# Side-chain swaps in a nanobody designed against a TusA-related sulfurtransferase

The target was a TusA-related sulfurtransferase from Aquificota, possibly one domain of the full protein.

Target sequence: MAENLENINPDIVHDATGTYCPIPITELAKVVKQAKTGQIIELQADDEGAIQDVPAWCETTGNEYLGYIDEDGLLRFFVRKTQE

Starting nanobody, numbered sequentially along the chain: DVQLQESGGGLVQAGGSLRLSCAASGSTSSIFMRGWWRQAPGKEREFVARILINGNTYLADSVKGRFTISIDSAENTLALQMNRLKPEDTAVYYCFAVDDDLYWGQGTQVTVSS

Co-folded model of the target and the binder:
């Protein structure tokens, strides 16, 4: 069942604002690697390329992409680690 | 570790074409994304293009319709086909690759004369 993004309480919040392609993705990969299976990560970015890259990264790595919220240029991406 | 080796740069007249290559070696099985940035003299680096492991490509607006990015998986080589080149495309072109780390090539000079 899809979750309402505004009601998600992430386990980890990681700030990748002020960076540009491809740095938000390298930051996401490192955080998810350190997370426990089942945890939800909120990745914060302001690089628009991440809108396309984050879901593709999730699909490729087998982690769950929950979506993102755009708050006036602050992009809040929600990813659940589903890899063991 | 990933090592990147660029080739294919050079001097070309406006309207011409060049094909850049970036050979990857080392631990390449985890690469998610590859791409190109460029830097003209006195300017900040500018994104050019990227290709993701799922095959999706993204190009900067300034090069859409003129440049094409591709991977030859058999040769583990990233390519940038540059057509209808303009003097403003003059720059050092850097390839990059991403797993959980970011790797850069040494750069290759592209010069477009008018």
């Amino acid at each position: 069942m899809a979750e309402n993004l505004e009601n998600i309480n992430p386990d980890i919040v990681h700030d990748a604002t002020g960076t540009y392609c491809p740095i938000p993705i390298t930051e996401l990969a490192k955080v998810v690697k350190q997370a426990k299976t089942g945890q939800i990560i909120e990745l914060q970015a302001d690089d628009e390329g991440a809108i396309q890259d984050v879901p593709a990264w999730c699909e490729t790595t087998g982690n769950e992409y929950l979506g993102y919220i755009d708050e006036d240029g602050l992009l809040r991406f929600f990813v659940r680690k589903t890899q063991e | 570790d990933v090592q990147l080796q660029e080739s294919g740069g050079g001097l070309v007249q406006a309207g011409g074409s060049l094909r850049l290559s970036c050979a990857a070696s080392g631990s390449t099985s985890s690469i998610f994304m590859r791409g190109w940035w460029r830097q003209a003299p006195g300017k900040e680096r500018e994104f050019v293009a990227r290709i993701l492991i799922n095959g999706n490509t993204y190009l900067a607006d300034s090069v859409k319709g003129r440049f094409t990015i591709s991977i030859d998986s058999a040769e583990n080589t990233l390519a940038l086909q540059m057509n209808r080149l303009k003097p403003e495309d003059t720059a050092v072109y850097y390839c990059f690759a991403v797993d959980d780390d970011l790797y850069w090539g040494q750069g290759t000079q592209v010069t477009v004369s008018s």

Nothing was measured in the lab: every structure and every effect on binding was a computed prediction.

## 1. R50->N

Carrying R50->N in CDR2, the nanobody was predicted to bind more weakly than the parent, here the starting design. R50 had formed a salt bridge with target D53, hydrogen-bonded to Q52 and the G49 backbone, and packed against C21. Asparagine kept only the C21 contact, probably because it was too short and lacked the charge to pair with D53.

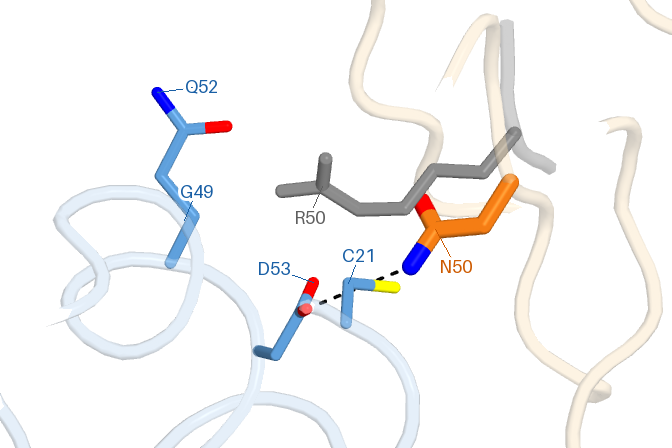
R50->N beside target C21, G49, Q52 and D53, with the old side chain gray, the new one orange and target residues blue. In every panel, a dashed line is a polar contact in that particular model; only those that persist from model to model count as bonds in the text.

## 2. R50->F + D100->G + D101->I

The predicted effect of R50->F + D100->G + D101->I on binding was strongly detrimental. The swaps removed three charged side chains: R50 in CDR2, and D100 and D101 in CDR3, which had paired with target D53, K33 and K30, respectively. The mutant could not be placed reliably on the target, so its contacts were unknown, and no single swap could be blamed.

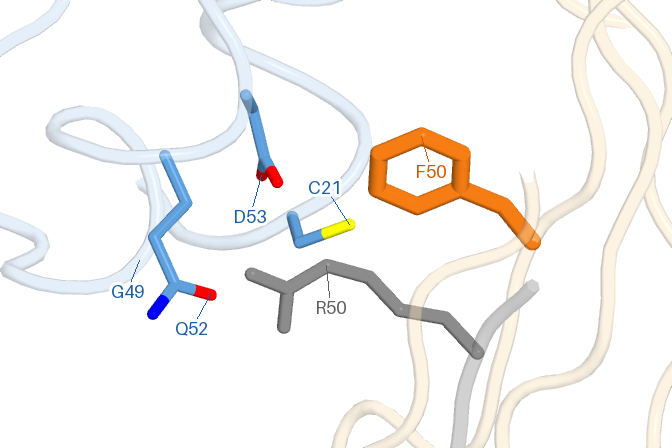
R50->F with target C21, G49, Q52 and D53.

## 3. F32->M

F32->M in CDR1 tied with the parent in predicted binding and was not kept. F32 had lain against the target's helical residues I25, A56, W57 and T60, and methionine retained all but I25. Elsewhere, some contacts formed and others broke, including the salt bridge from binder D100 to target K33. The aromatic ring appeared dispensable.

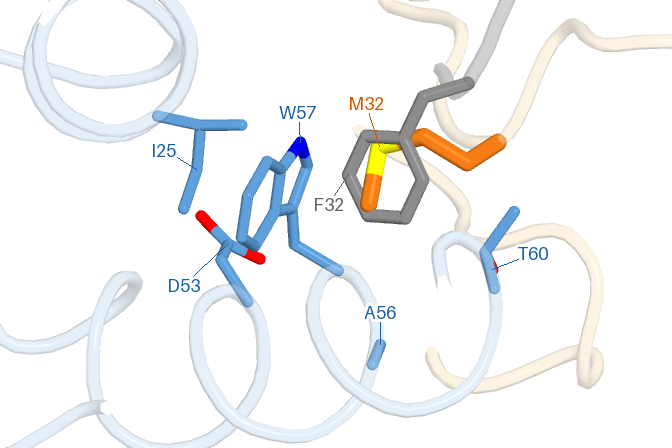
F32->M with target I25, D53, A56, W57 and T60.

## 4. D100->N

The D100->N change was neutral for modelled binding, and the parent stayed. The uncharged amide gave up the salt bridge with target K33 and only grazed A29 and W57. That ion pair probably contributed little, although new packing elsewhere, such as binder W37 against target P22, may have compensated.

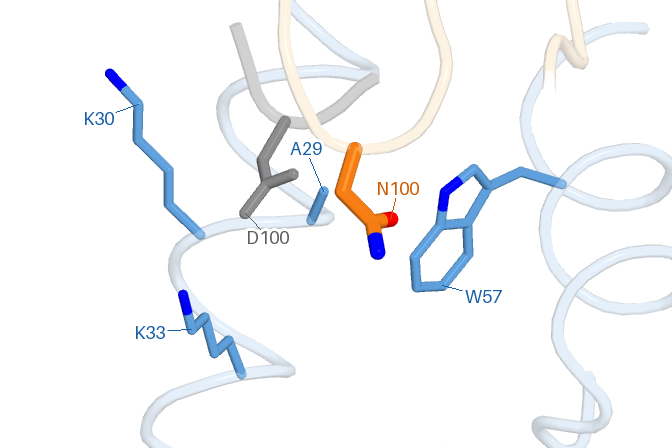
D100->N with target A29, K30, K33 and W57.

## 5. Y58->R

With Y58->R in CDR2, the nanobody was predicted to bind more strongly, and this mutant became the parent. Tyrosine had simply rested on target Q52. Arginine formed a salt bridge with target D47, hydrogen-bonded to Y20 and packed against Y20 and G49. A long, positive side chain apparently suited this acidic region, outweighing losses that included the hydrogen bond from binder R50 to target G49.

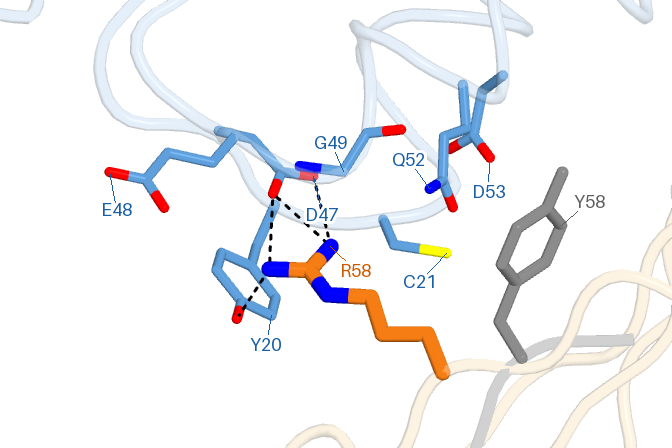
Y58->R with target Y20, C21, D47, E48, G49, Q52 and D53.

## 6. F96->Y

F96->Y in CDR3 had a detrimental effect on computed binding and was dropped. Both rings packed against P22 in a target loop, and binder W37 gained a contact with that proline, so the contacts did not explain the decline. The added hydroxyl may have been costly to bury in a nonpolar site.

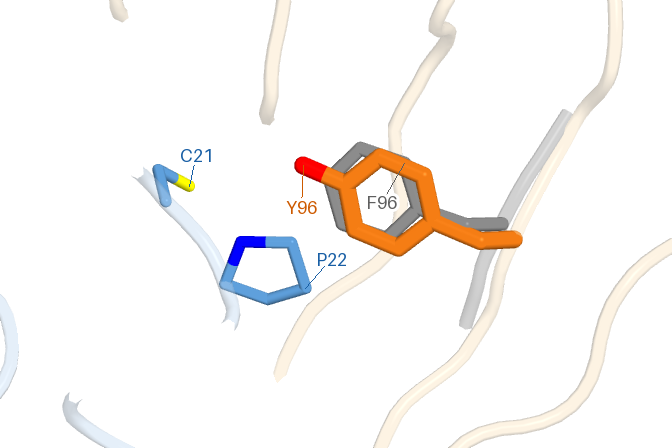
F96->Y with target C21 and P22.

## 7. R34->M + R58->Y + D100->E

For R34->M + R58->Y + D100->E against the parent, the predicted advantage lay with the parent by a wide margin. Position 34 in CDR1 made no stable target contact with either residue. Y58 touched target G49 but lost the arginine's bonds to Y20 and D47, while E100 only brushed A29 and K33, where D100 had packed on A29. Undoing the earlier gain at position 58 probably contributed, but the shares could not be separated.

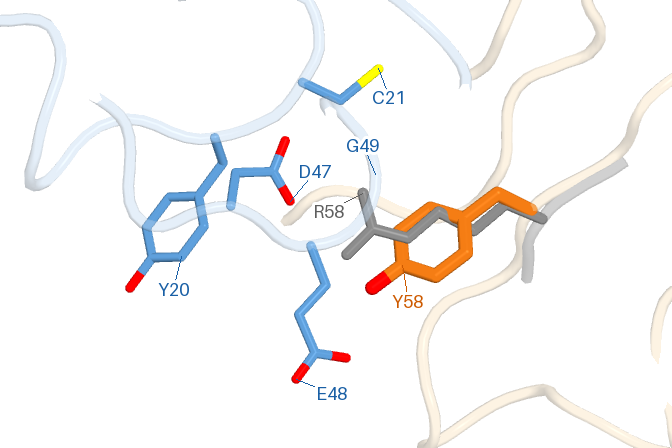
R58->Y with target Y20, C21, D47, E48 and G49.

## 8. F32->L

The F32->L change hurt predicted binding and was set aside. Leucine made only marginal contact with target W57, T60 and T61, replacing the ring's packing on I25, A56, W57 and T60. The nanobody also shifted, and its M33 left target C21, P22 and D53 for I25. Since methionine had been tolerated at position 32, this rearrangement may have mattered more than the missing ring.

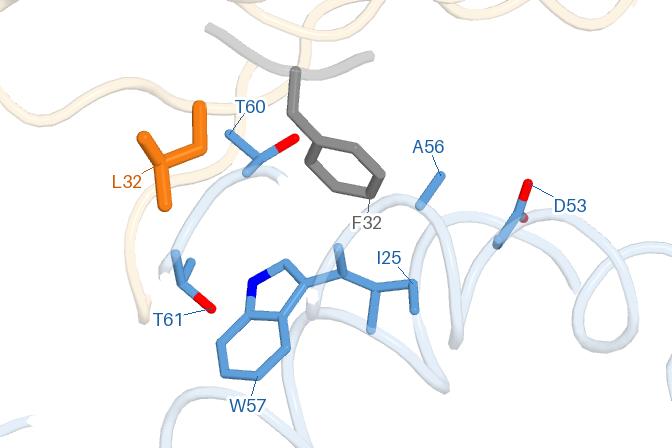
F32->L with target I25, D53, A56, W57, T60 and T61.

## 9. F32->S

Carrying F32->S, the nanobody was expected to bind about as well as the parent, which was retained. Serine replaced the hydrophobic packing with a hydrogen bond to target W57. The pose moved again: binder L52 and I53 gained contacts with target A56 and T60, while binder R58 lost its salt bridge to D47. Binder M33 kept hold of target P22 this time. Size at position 32 evidently did not determine the outcome.

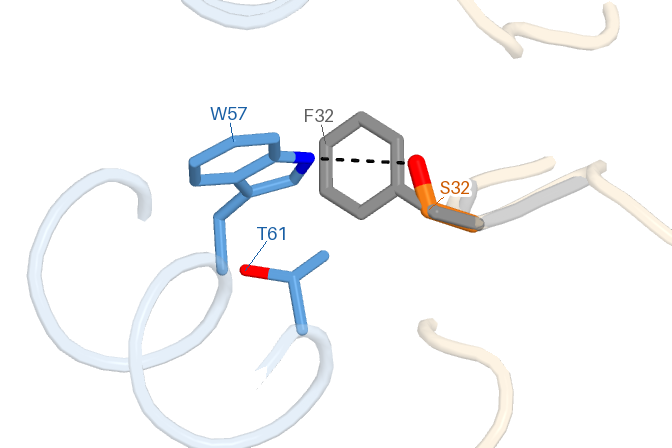
F32->S with target W57 and T61, the old binder laid onto the new pose.

## 10. L52->F + I53->T + R58->Y

The modelled effect of L52->F + I53->T + R58->Y, all in CDR2, was strongly detrimental, and the parent stood. F52 extended leucine's contact with target D53 to A56, W57 and T60. Binder position 53 only skimmed target T60 with either side chain. Y58 settled on target Q52, forfeiting the bonds to Y20 and D47. That reversion was a plausible cause, though it was not isolated here.

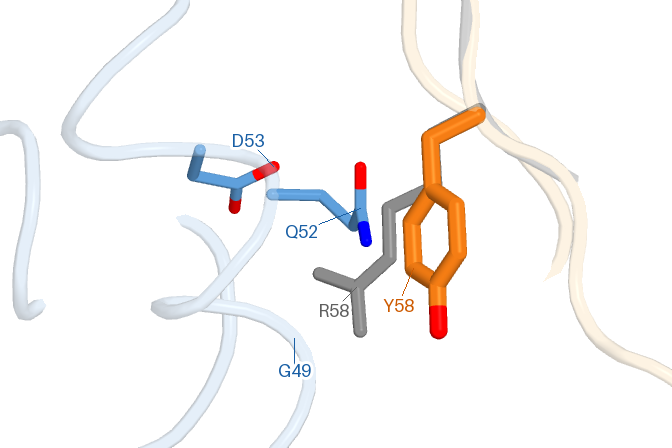
R58->Y with target G49, Q52 and D53, the old binder laid onto the new pose.

## 11. L52->F

L52->F alone held the advantage over the parent in predicted binding and was carried forward. Leucine had touched target D53, whereas phenylalanine covered A56, W57 and T60, a largely nonpolar helical surface suited to a broad ring. Binder F32 ceded A56 and T60 and picked up A29. The previous mutant's decline therefore probably arose from its other swaps, or from the combination.

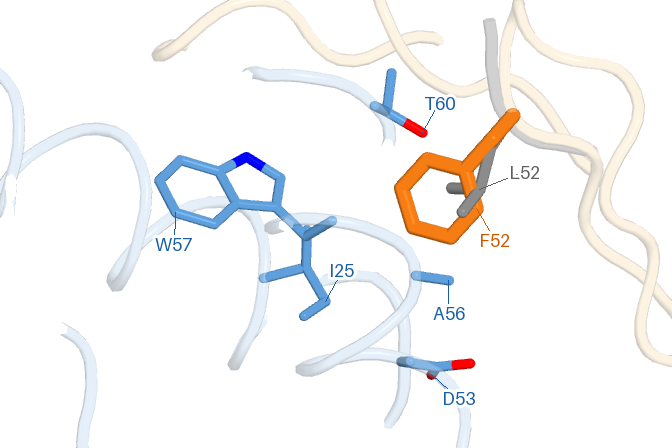
L52->F with target I25, D53, A56, W57 and T60, the old binder laid onto the new pose.

## 12. S30->G + F32->L + L102->A

The S30->G + F32->L + L102->A change helped predicted binding and gave the next parent. Binder position 30 in CDR1 had no lasting target contact before or after. L32 packed on target T60 in place of I25, A29 and W57. In CDR3, A102 loosened leucine's contact with target P22, and binder F96 gained C21.

F32->L had been unfavorable earlier, so F52 or the accompanying swaps may have changed what fitted there. The contacts offered no clear explanation, and no individual swap could take the credit.

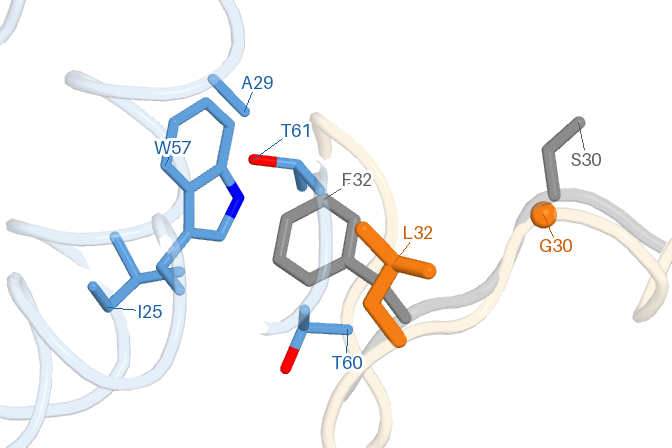
F32->L and S30->G with target I25, A29, W57, T60 and T61.

## 13. N54->R

With N54->R in CDR2, the nanobody was predicted to be no different a binder from the parent, which stayed. Arginine exchanged a hydrogen bond to target T60 for packing against the same residue. It formed no salt bridge with the neighboring target E59, so the added charge apparently went unused.

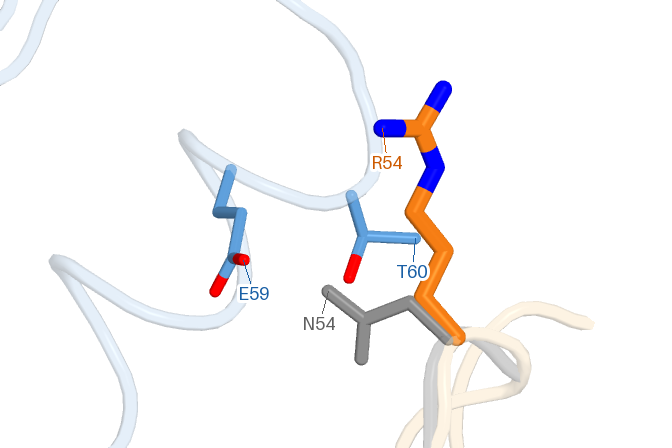
N54->R with target E59 and T60.

## 14. N56->D

The computed effect of N56->D in CDR2 was neutral, and the swap was not adopted. Both side chains packed against target A56. Their similar shapes probably preserved a contact that did not depend on charge.

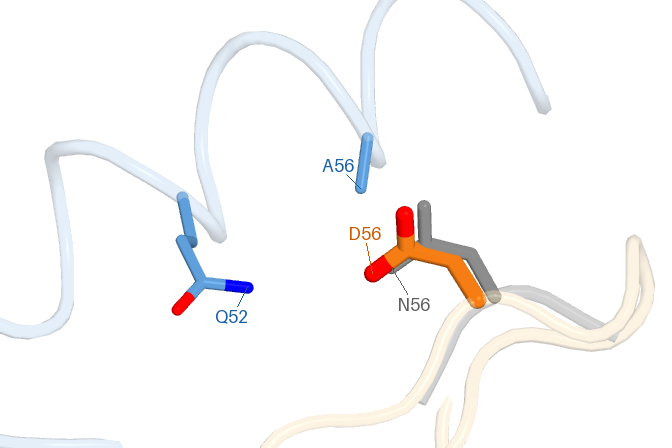
N56->D with target Q52 and A56.

## 15. N54->G

N54->G against the parent was a tie in predicted binding, leaving the parent in place. Glycine lost the hydrogen bond to target T60 and made no consistent contact. Together with the arginine mutant, this suggested that the bond added little.

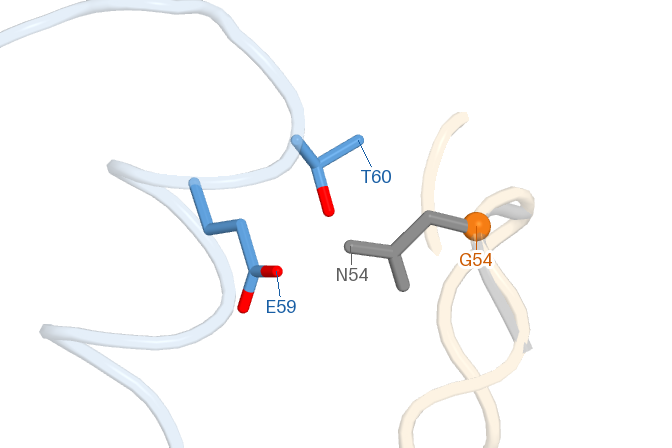
N54->G with target E59 and T60.

## 16. D101->S

The D101->S change was neutral for expected binding and was not kept. Serine lost the salt bridge with target K30 and only lightly touched T26. Ion pairs exposed to water often yield little net benefit, which may have applied here.

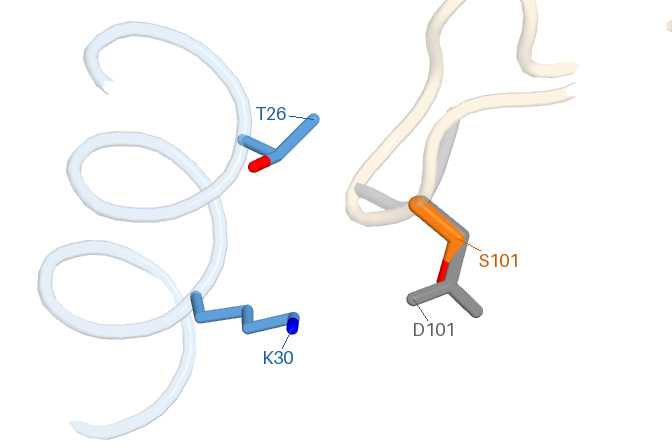
D101->S with target T26 and K30.

## 17. D101->H

Carrying D101->H, the nanobody was predicted to bind much like the parent, which again remained. Histidine made glancing contacts with target T26 and K30 and no salt bridge. As with serine, the negative charge appeared unnecessary.

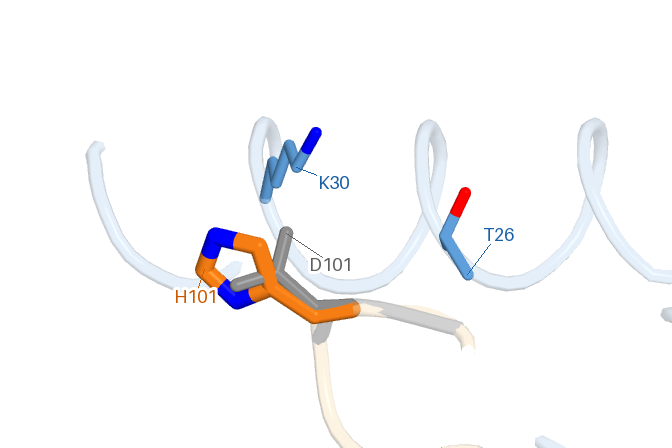
D101->H with target T26 and K30.

## Final design and target preferences

The best design was mutant 12, carrying S30->G + F32->L + L52->F + Y58->R + L102->A. It was predicted to bind far better than the starting nanobody, with a confidently modelled interface.

Final sequence: DVQLQESGGGLVQAGGSLRLSCAASGSTSGILMRGWWRQAPGKEREFVARIFINGNTRLADSVKGRFTISIDSAENTLALQMNRLKPEDTAVYYCFAVDDDAYWGQGTQVTVSS

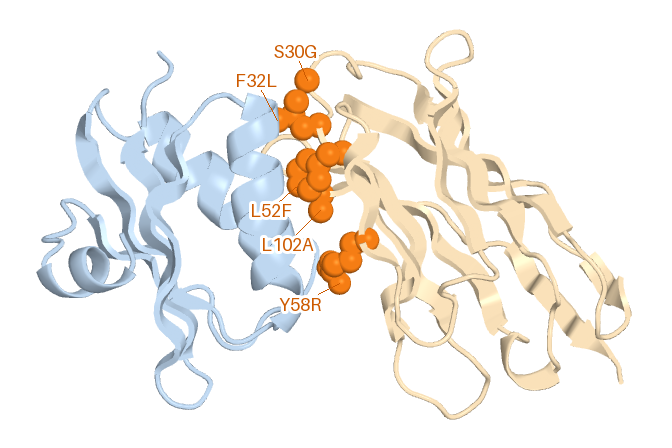
The final complex, with the target pale blue, the binder pale orange and side chains that differ from the start as orange spheres.

The predictions favored long, positive side chains at binder positions 50 and 58. Both arginines paired with target D53 in the final model, although R58 had first reached D47. They also favored an aromatic ring at binder position 52, covering target A56, W57 and T60. The target's Y20, C21 and P22 loop was met by binder M33, W37, F47, F96, V98 and W104. Of these, only position 96 was varied, and phenylalanine was preferred to tyrosine.

Binder positions 54, 56, 100 and 101 tolerated the single swaps tried, even where a hydrogen bond or a salt bridge to a target lysine was lost. Position 32 depended on context and did not require a ring. The changes to avoid, according to the predictions, were replacing either arginine with the uncharged residues tried and adding a hydroxyl to the ring at position 96.